# Substitutions in a minibinder against a hemerythrin-like protein

The target is a hemerythrin-like domain-containing protein from Rhodospirillales.

Target sequence: MPMASPQTLSTGVRDIDRGTEGLCYVMGRLFEPGVECRRQLNGHCDRTACTRLAALTKFMDRTFRQQESLMAEAAYPHEDHHRREHWRIIEQLRHMRDANVCADLDRQVVREVVAQWVSEHIPECDRRLGNWALTRRVRDPGR

Starting binder sequence: MTFDEIIEKYGPESIREQYADFIDEDTEDPDEKLLLLDAAIFNLTGEPVPDETIRRLFKLINA

A model of the two together, with the target as the first chain:
Amino acid sequence: MPMASPQTLSTGVRDIDRGTEGLCYVMGRLFEPGVECRRQLNGHCDRTACTRLAALTKFMDRTFRQQESLMAEAAYPHEDHHRREHWRIIEQLRHMRDANVCADLDRQVVREVVAQWVSEHIPECDRRLGNWALTRRVRDPGR
Amino acid sequence: MTFDEIIEKYGPESIREQYADFIDEDTEDPDEKLLLLDAAIFNLTGEPVPDETIRRLFKLINA
């Protein structure tokens, strides 16, 4: 199933939408046709601790920290649920790496896990946060 | 954005700071570092840049 475009996932809040755009970009870099794994190509990969999964996980963790800061600043009432959803996908990615899933050889599995999460959770959770943030901007326009 | 445009607009220190925010002490593999720098540059600029530009930036910030 193809990854949803950044435009269909937009909340209208730049800080949230930049994170979504970045995730779509990183996923495209991992699964773009013709992009081969340099470590496998050079024979330096021992098929453990996949560097692509590590990079994806670190990118997502960084993106989530930014959203979590926004939630705290906005006093978002559903912050705990949103943080638990973040934790869930991060732990799933870490488990896949610990099980030696290869983002190049098993790319469809990795793609399906992330795409499903993005298409089912980020638009609903991120849109709720975006709507909350936009409502506070209207009531407090000073920034 | 070209290499020269990125350096002119942001400067190497801003790029280092953005990159440092994505890596940790367990980030040792060069391919992982390049992927994270690519992501950091996208996060900073809002647009993709060619891999050659990422490699030039990587060399610059690690000089």

All structures and binding changes described here are computed, and none is confirmed by measurement.

## Ile22, Met36 and Tyr55

If the starting binder receives isoleucine in place of Phe22, methionine in place of Leu36 and tyrosine in place of Arg55, the target is predicted to find it a far looser partner. Originally, Phe22 rests against target Phe59 and Arg62, Leu36 meets target Ala55 and Lys58, and Arg55 lies near the like charge of target Arg38. The mutant has no reliable bound model to explain the loss. The starting binder remains the template, the best design so far and the basis of the next mutant.

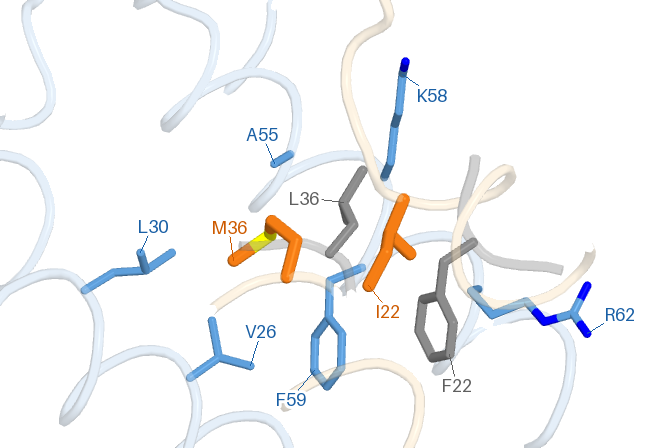
Substitutions to Ile22 and Met36 near target Ala55, Phe59 and Arg62, with old side chains gray, new ones orange and target residues blue. Here and below, any dashes link polar atoms that lie close in one sampled model; the discussion ignores those that don't recur across predictions.

## Val21, Glu24 and Asp32

With valine in place of Asp21, glutamate in place of Asp24 and aspartate in place of Glu32, the predicted effect on binding is unfavorable. Val21 cannot keep the salt bridge to target Arg62, while Glu24 preserves the one to target Lys58. The shorter Asp32 switches from target Lys58 to Arg52, and binder Thr27 loses its hydrogen bond to that lysine. Any of these changes may contribute, and none is kept.

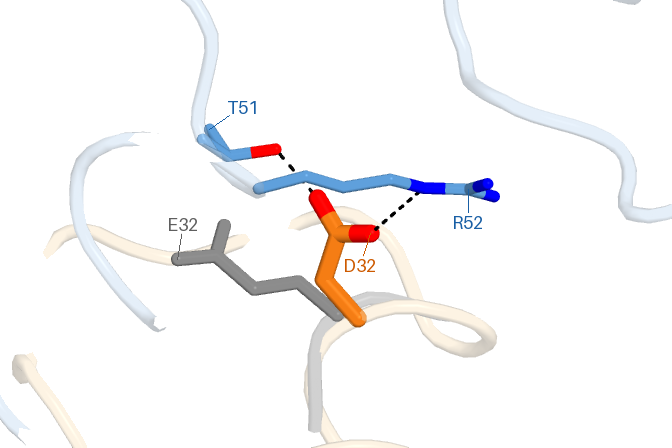
Aspartate in place of Glu32 near target Thr51 and Arg52, with the old binder overlaid on the new pose.

## Trp22, Lys29 and Pro51

Adding tryptophan in place of Phe22, lysine in place of Asp29 and proline in place of Asp51 is expected to make binding much weaker. In the template, Asp29 pairs with target Arg39 and Asp51 with target Arg29. Removing these acids could be costly, as could a proline in helix 4 or a larger ring at position 22, but the mutant's placement is too uncertain to tell.

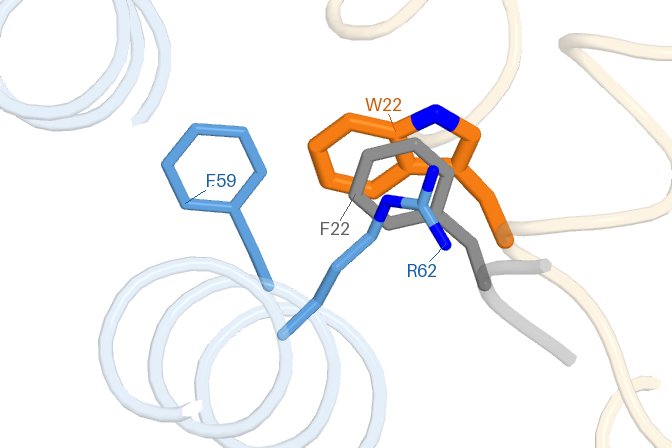
Tryptophan in place of Phe22 beside target Phe59 and Arg62.

## Glu24, Tyr26 and Tyr39

The binder bearing glutamate in place of Asp24, tyrosine in place of Asp26 and tyrosine in place of Ala39 is predicted to fall far short of the template. In the template's loop, Asp24 pairs with target Lys58 and Asp26 only grazes it, while Ala39 in helix 3 sits against target Phe59. Tyrosine may be too large there, although no dependable complex emerges to show it.

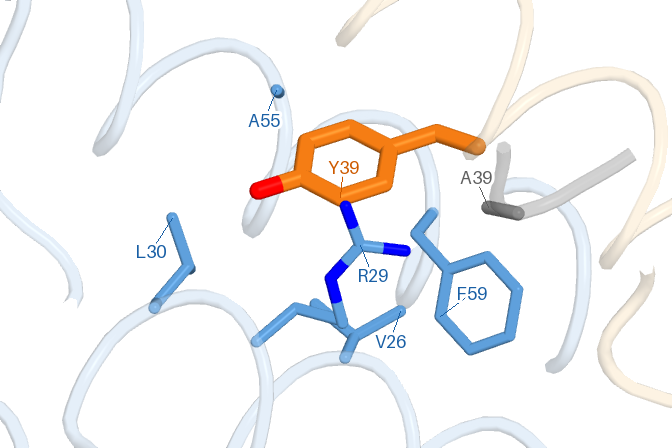
Tyrosine in place of Ala39 near target Val26, Ala55 and Phe59.

## Asn21

Carrying asparagine in place of Asp21, the binder is expected to attach about as firmly as before. This helix 2 residue trades its salt bridge and packing with target Arg62 for a backbone hydrogen bond, suggesting that its charge is dispensable. The template keeps Asp21.

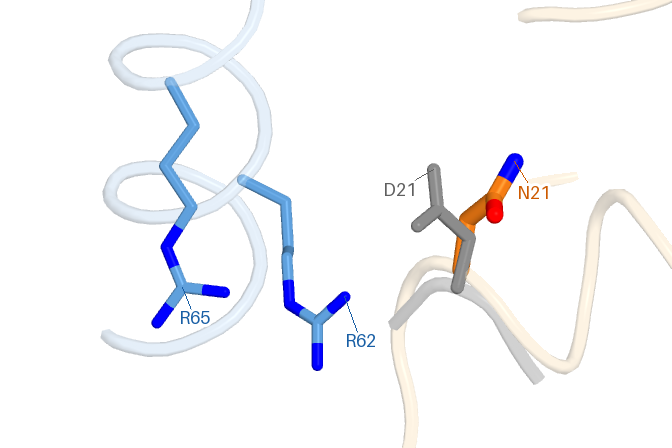
Asparagine in place of Asp21 beside target Arg62 and Arg65.

## Met43

For methionine in place of Asn43, computed affinity improves on the template. This helix 3 position keeps its backbone hydrogen bond to target Arg18 and now also nestles against target Arg18, Gly19 and Phe59. The longer, flexible, nonpolar side chain probably covers surface that asparagine leaves open. This mutant becomes the template.

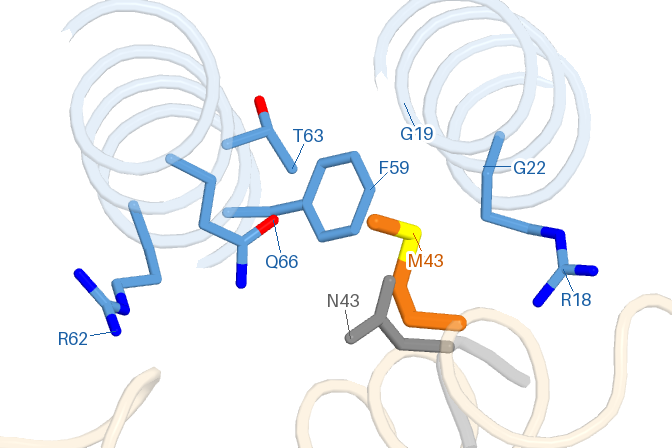
Methionine in place of Asn43 among target Arg18, Gly19 and Phe59.

## Ala38

If alanine is engineered in place of Asp38, the target is predicted to find the binder a tighter partner. The aspartate, in helix 3, makes a hydrogen bond to target Tyr25 and a salt bridge to target Arg29. Alanine simply packs against both, and binder Leu35 also reaches that arginine. The polar contacts may not have repaid the cost of stripping water from a carboxylate. Ala38 joins Met43 in the template.

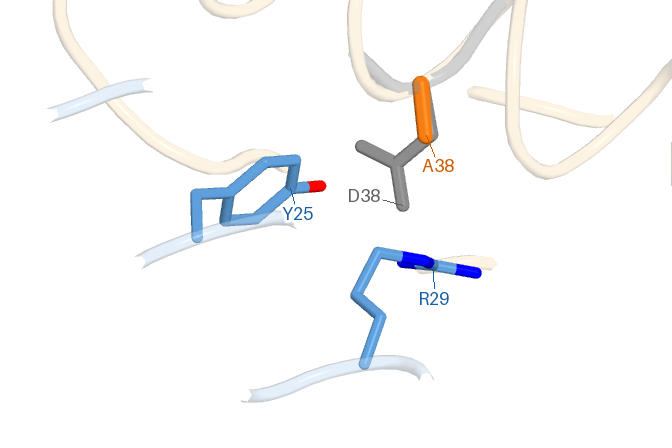
Alanine in place of Asp38 beside target Tyr25 and Arg29.

## Met42

With methionine in place of Phe42, the computed effect on binding is strongly unfavorable. The ring, on helix 3, lies across target Arg18, Glu21, Gly22 and Tyr25, of which methionine retains only Glu21 and Tyr25. Binder Ala38 and Met43 also lose packing. A broad, flat side chain seems to suit the space over the target glycine.

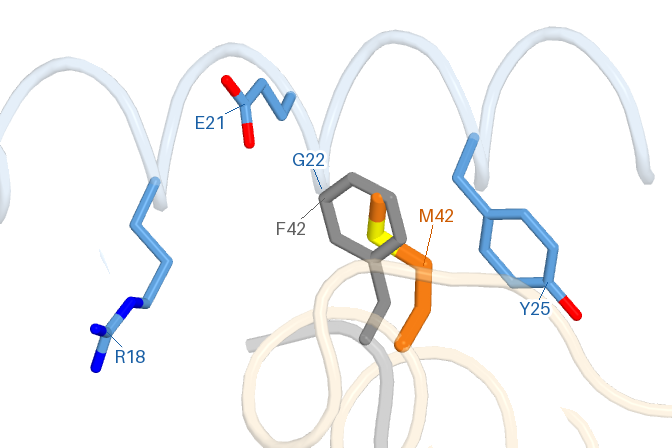
Methionine in place of Phe42 near target Arg18, Glu21, Gly22 and Tyr25.

## Thr21, Lys32 and Leu38

Adding threonine in place of Asp21, lysine in place of Glu32 and leucine in place of Ala38 is predicted to weaken binding greatly. Thr21 exchanges its salt bridge to target Arg62 for a hydrogen bond, and Leu38 keeps alanine's partners. Target Lys58 loses its bonds to binder positions 32 and 27. Reversing a charge beside that lysine is a plausible cause, though it is not tested alone.

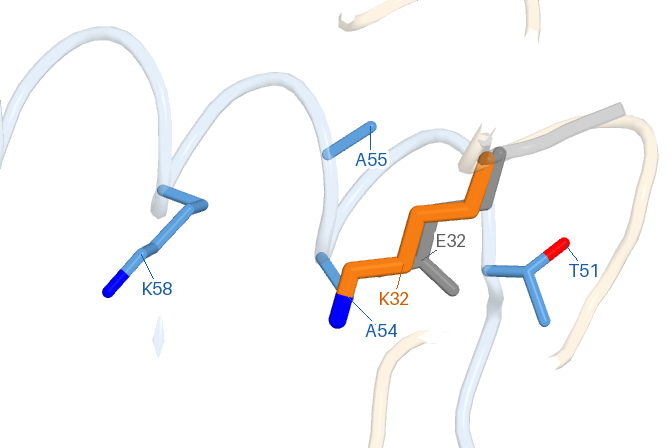
Lysine in place of Glu32 near target Ala54, Ala55 and Lys58.

## Val22

The binder bearing valine in place of Phe22 underperforms the template by a wide predicted margin. Phenylalanine extends from helix 2 to target Phe59 and Arg62, whereas valine only brushes the arginine. A small nonpolar group apparently lacks the reach to replace the ring.

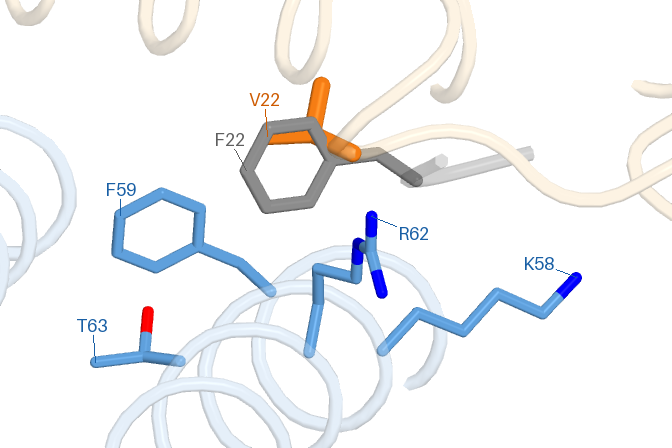
Valine in place of Phe22 near target Phe59 and Arg62.

## Gln42

Carrying glutamine in place of Phe42, the binder is expected to attach far less firmly. Like methionine, glutamine loses target Arg18 and Gly22, and neighboring packing shifts. Similar losses with polar and nonpolar replacements point to the importance of the ring's shape.

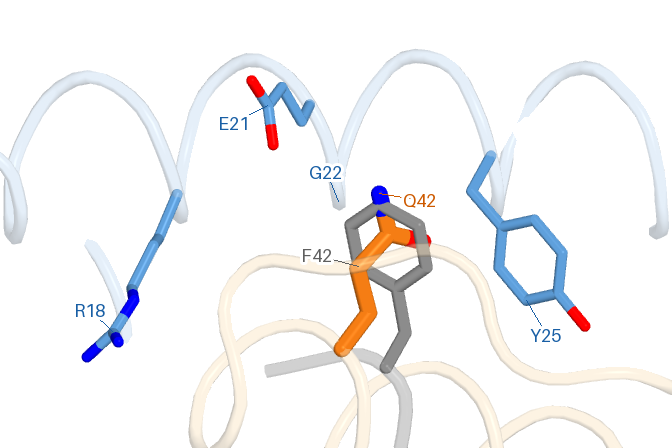
Glutamine in place of Phe42 near target Arg18, Gly22 and Tyr25.

## Phe36

For phenylalanine in place of Leu36, computed affinity declines sharply. This helix 3 position keeps target Ala55 and Lys58 and adds target Phe59. However, binder Asp29, Leu35 and Ala38 lose their packing against target Thr51, Ala55 and Arg29, respectively. The extra bulk may gain its contact by displacing the surrounding interface.

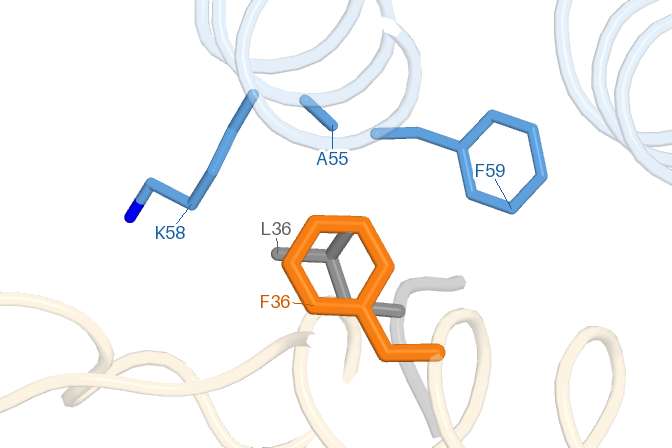
Phenylalanine in place of Leu36 beside target Ala55, Lys58 and Phe59.

## Trp44

If tryptophan is introduced in place of Leu44, the binder is predicted to become a much looser partner. Leucine, in helix 3, scarcely meets target Arg18, while tryptophan forms a backbone hydrogen bond to it, and binder Asp24 and Asp29 gain packing. These contacts do not explain the decline.

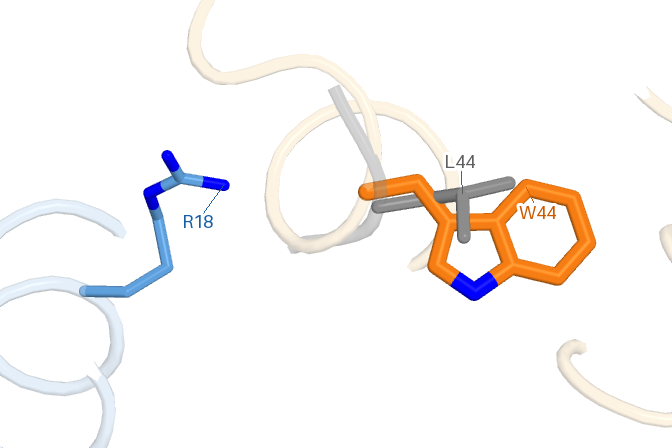
Tryptophan in place of Leu44 beside target Arg18.

## Leu12, Glu43 and Val45

With leucine in place of Pro12, glutamate in place of Met43 and valine in place of Thr45, the binding prediction is strongly unfavorable. Positions 12 and 45 have little or no target contact before or after. Glu43 gains a salt bridge to target Arg62 but gives up packing against target Arg18, Gly19 and Phe59. That exchange may be a poor one, although the other substitutions could also affect the binder's fold.

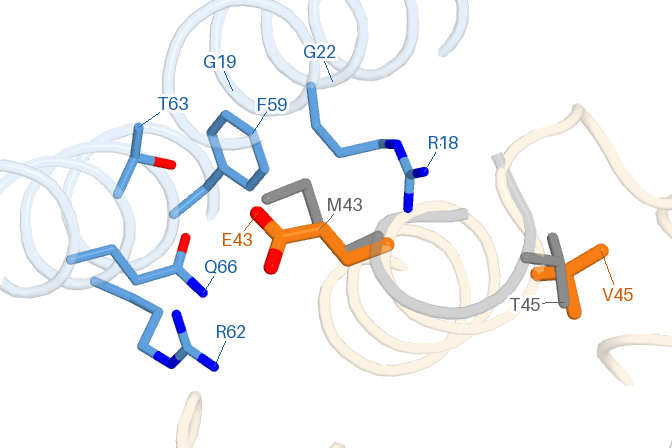
Substitutions to Glu43 and Val45 near target Arg18, Phe59 and Arg62.

## Asn24, Gly38 and Val43

Adding asparagine in place of Asp24, glycine in place of Ala38 and valine in place of Met43 is expected to make binding far weaker. Asn24 loses the salt bridge to target Lys58, Gly38 only skims target Tyr25, and Val43 no longer packs against target Arg18 or Gly19. Each substitution thins the interface, so none can be singled out.

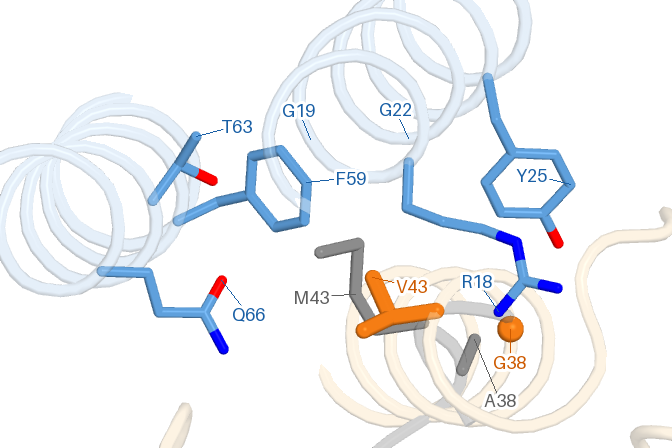
Substitutions to Val43 and Gly38 near target Arg18, Tyr25 and Phe59.

## Ser21, Gly39 and Ala52

The binder bearing serine in place of Asp21, glycine in place of Ala39 and alanine in place of Glu52 is predicted to outperform the template. Ser21 replaces the salt bridge to target Arg62 with a hydrogen bond, Gly39 has only glancing contacts, and position 52 still makes no lasting contact. Binder Leu35 gains target Val26, and binder Met43 gains target Thr63. Glycine may let helix 3 settle closer, but its contribution is not isolated. All three substitutions enter the template.

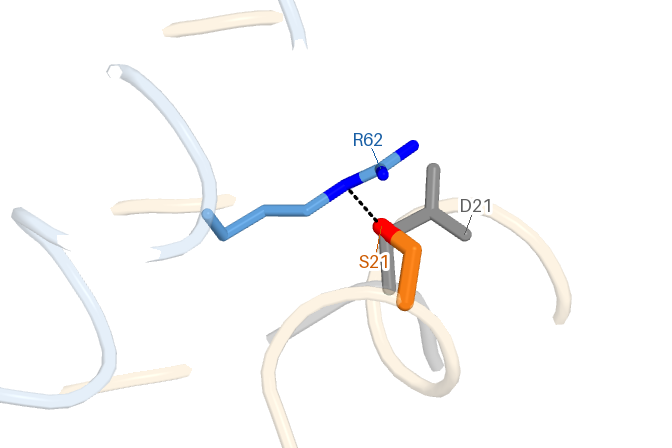
Serine in place of Asp21 beside target Arg62.

## Val35

Carrying valine in place of Leu35, the binder is expected to attach with roughly equal firmness. Leucine, in helix 3, touches target Val26, Arg29, Leu30 and Ala55, of which valine keeps Leu30 and Ala55. Binder Asp31 loses its salt bridge to target Arg38, while binder Leu44 gains a backbone hydrogen bond to target Arg18, perhaps in partial compensation. The template retains Leu35.

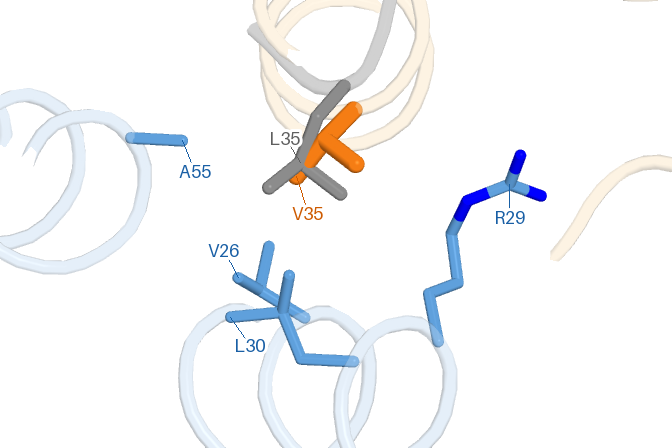
Valine in place of Leu35 near target Val26, Arg29, Leu30 and Ala55.

## Ala35

For alanine in place of Leu35, computed affinity falls far below that of the template. Alanine keeps target Arg29 and Leu30 but, unlike valine, loses target Ala55. Binder Glu32 shifts its contacts, and binder Thr27 loses its hydrogen bond to target Lys58. A methyl group seems too small to fill this site.

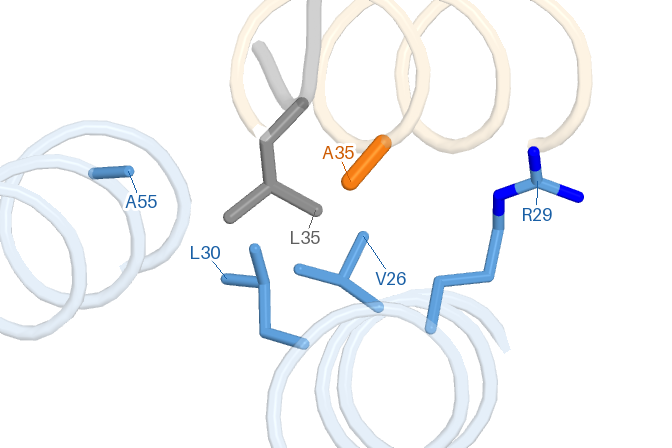
Alanine in place of Leu35 near target Val26, Arg29, Leu30 and Ala55.

## Ser21, Ala38, Gly39, Met43 and Ala52 together

The best design has serine in place of Asp21, alanine in place of Asp38, glycine in place of Ala39, methionine in place of Asn43 and alanine in place of Glu52. It is predicted to bind far better than the starting binder, and its interface is modelled with confidence.

Final binder sequence: MTFDEIIEKYGPESIREQYASFIDEDTEDPDEKLLLLAGAIFMLTGEPVPDATIRRLFKLINA

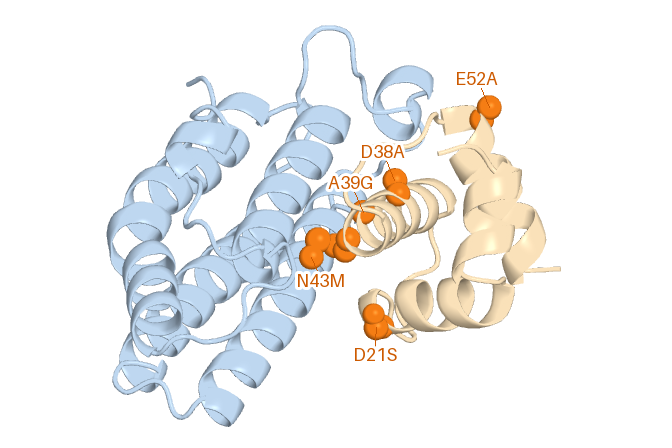
The final complex, with the target pale blue, the binder pale orange and the side chains that differ from the start as orange spheres.

The predictions favor a nonpolar binder face covering the target helices around Tyr25 and Phe59. On the binder, this means phenylalanine at 22 and 42, leucine or valine at 35, leucine at 36, alanine over aspartate at 38, and methionine over asparagine at 43. Ser21, Gly39 and Ala52 are supported only as a group. Around this face, binder Asp24 and Glu32 pair with target Lys58, while binder Asp29, Asp31 and Asp51 pair with target Arg39, Arg38 and Arg29, respectively.

The predictions disfavor replacing the binder's rings at 22 and 42 with smaller side chains, trimming position 35 to alanine, or placing bulky aromatics at 36 or 44. Removing or reversing the surrounding salt-bridging charges also looks risky, although that evidence comes only from combined substitutions. Near the center of the interface, close packing appears to count for more than a salt bridge.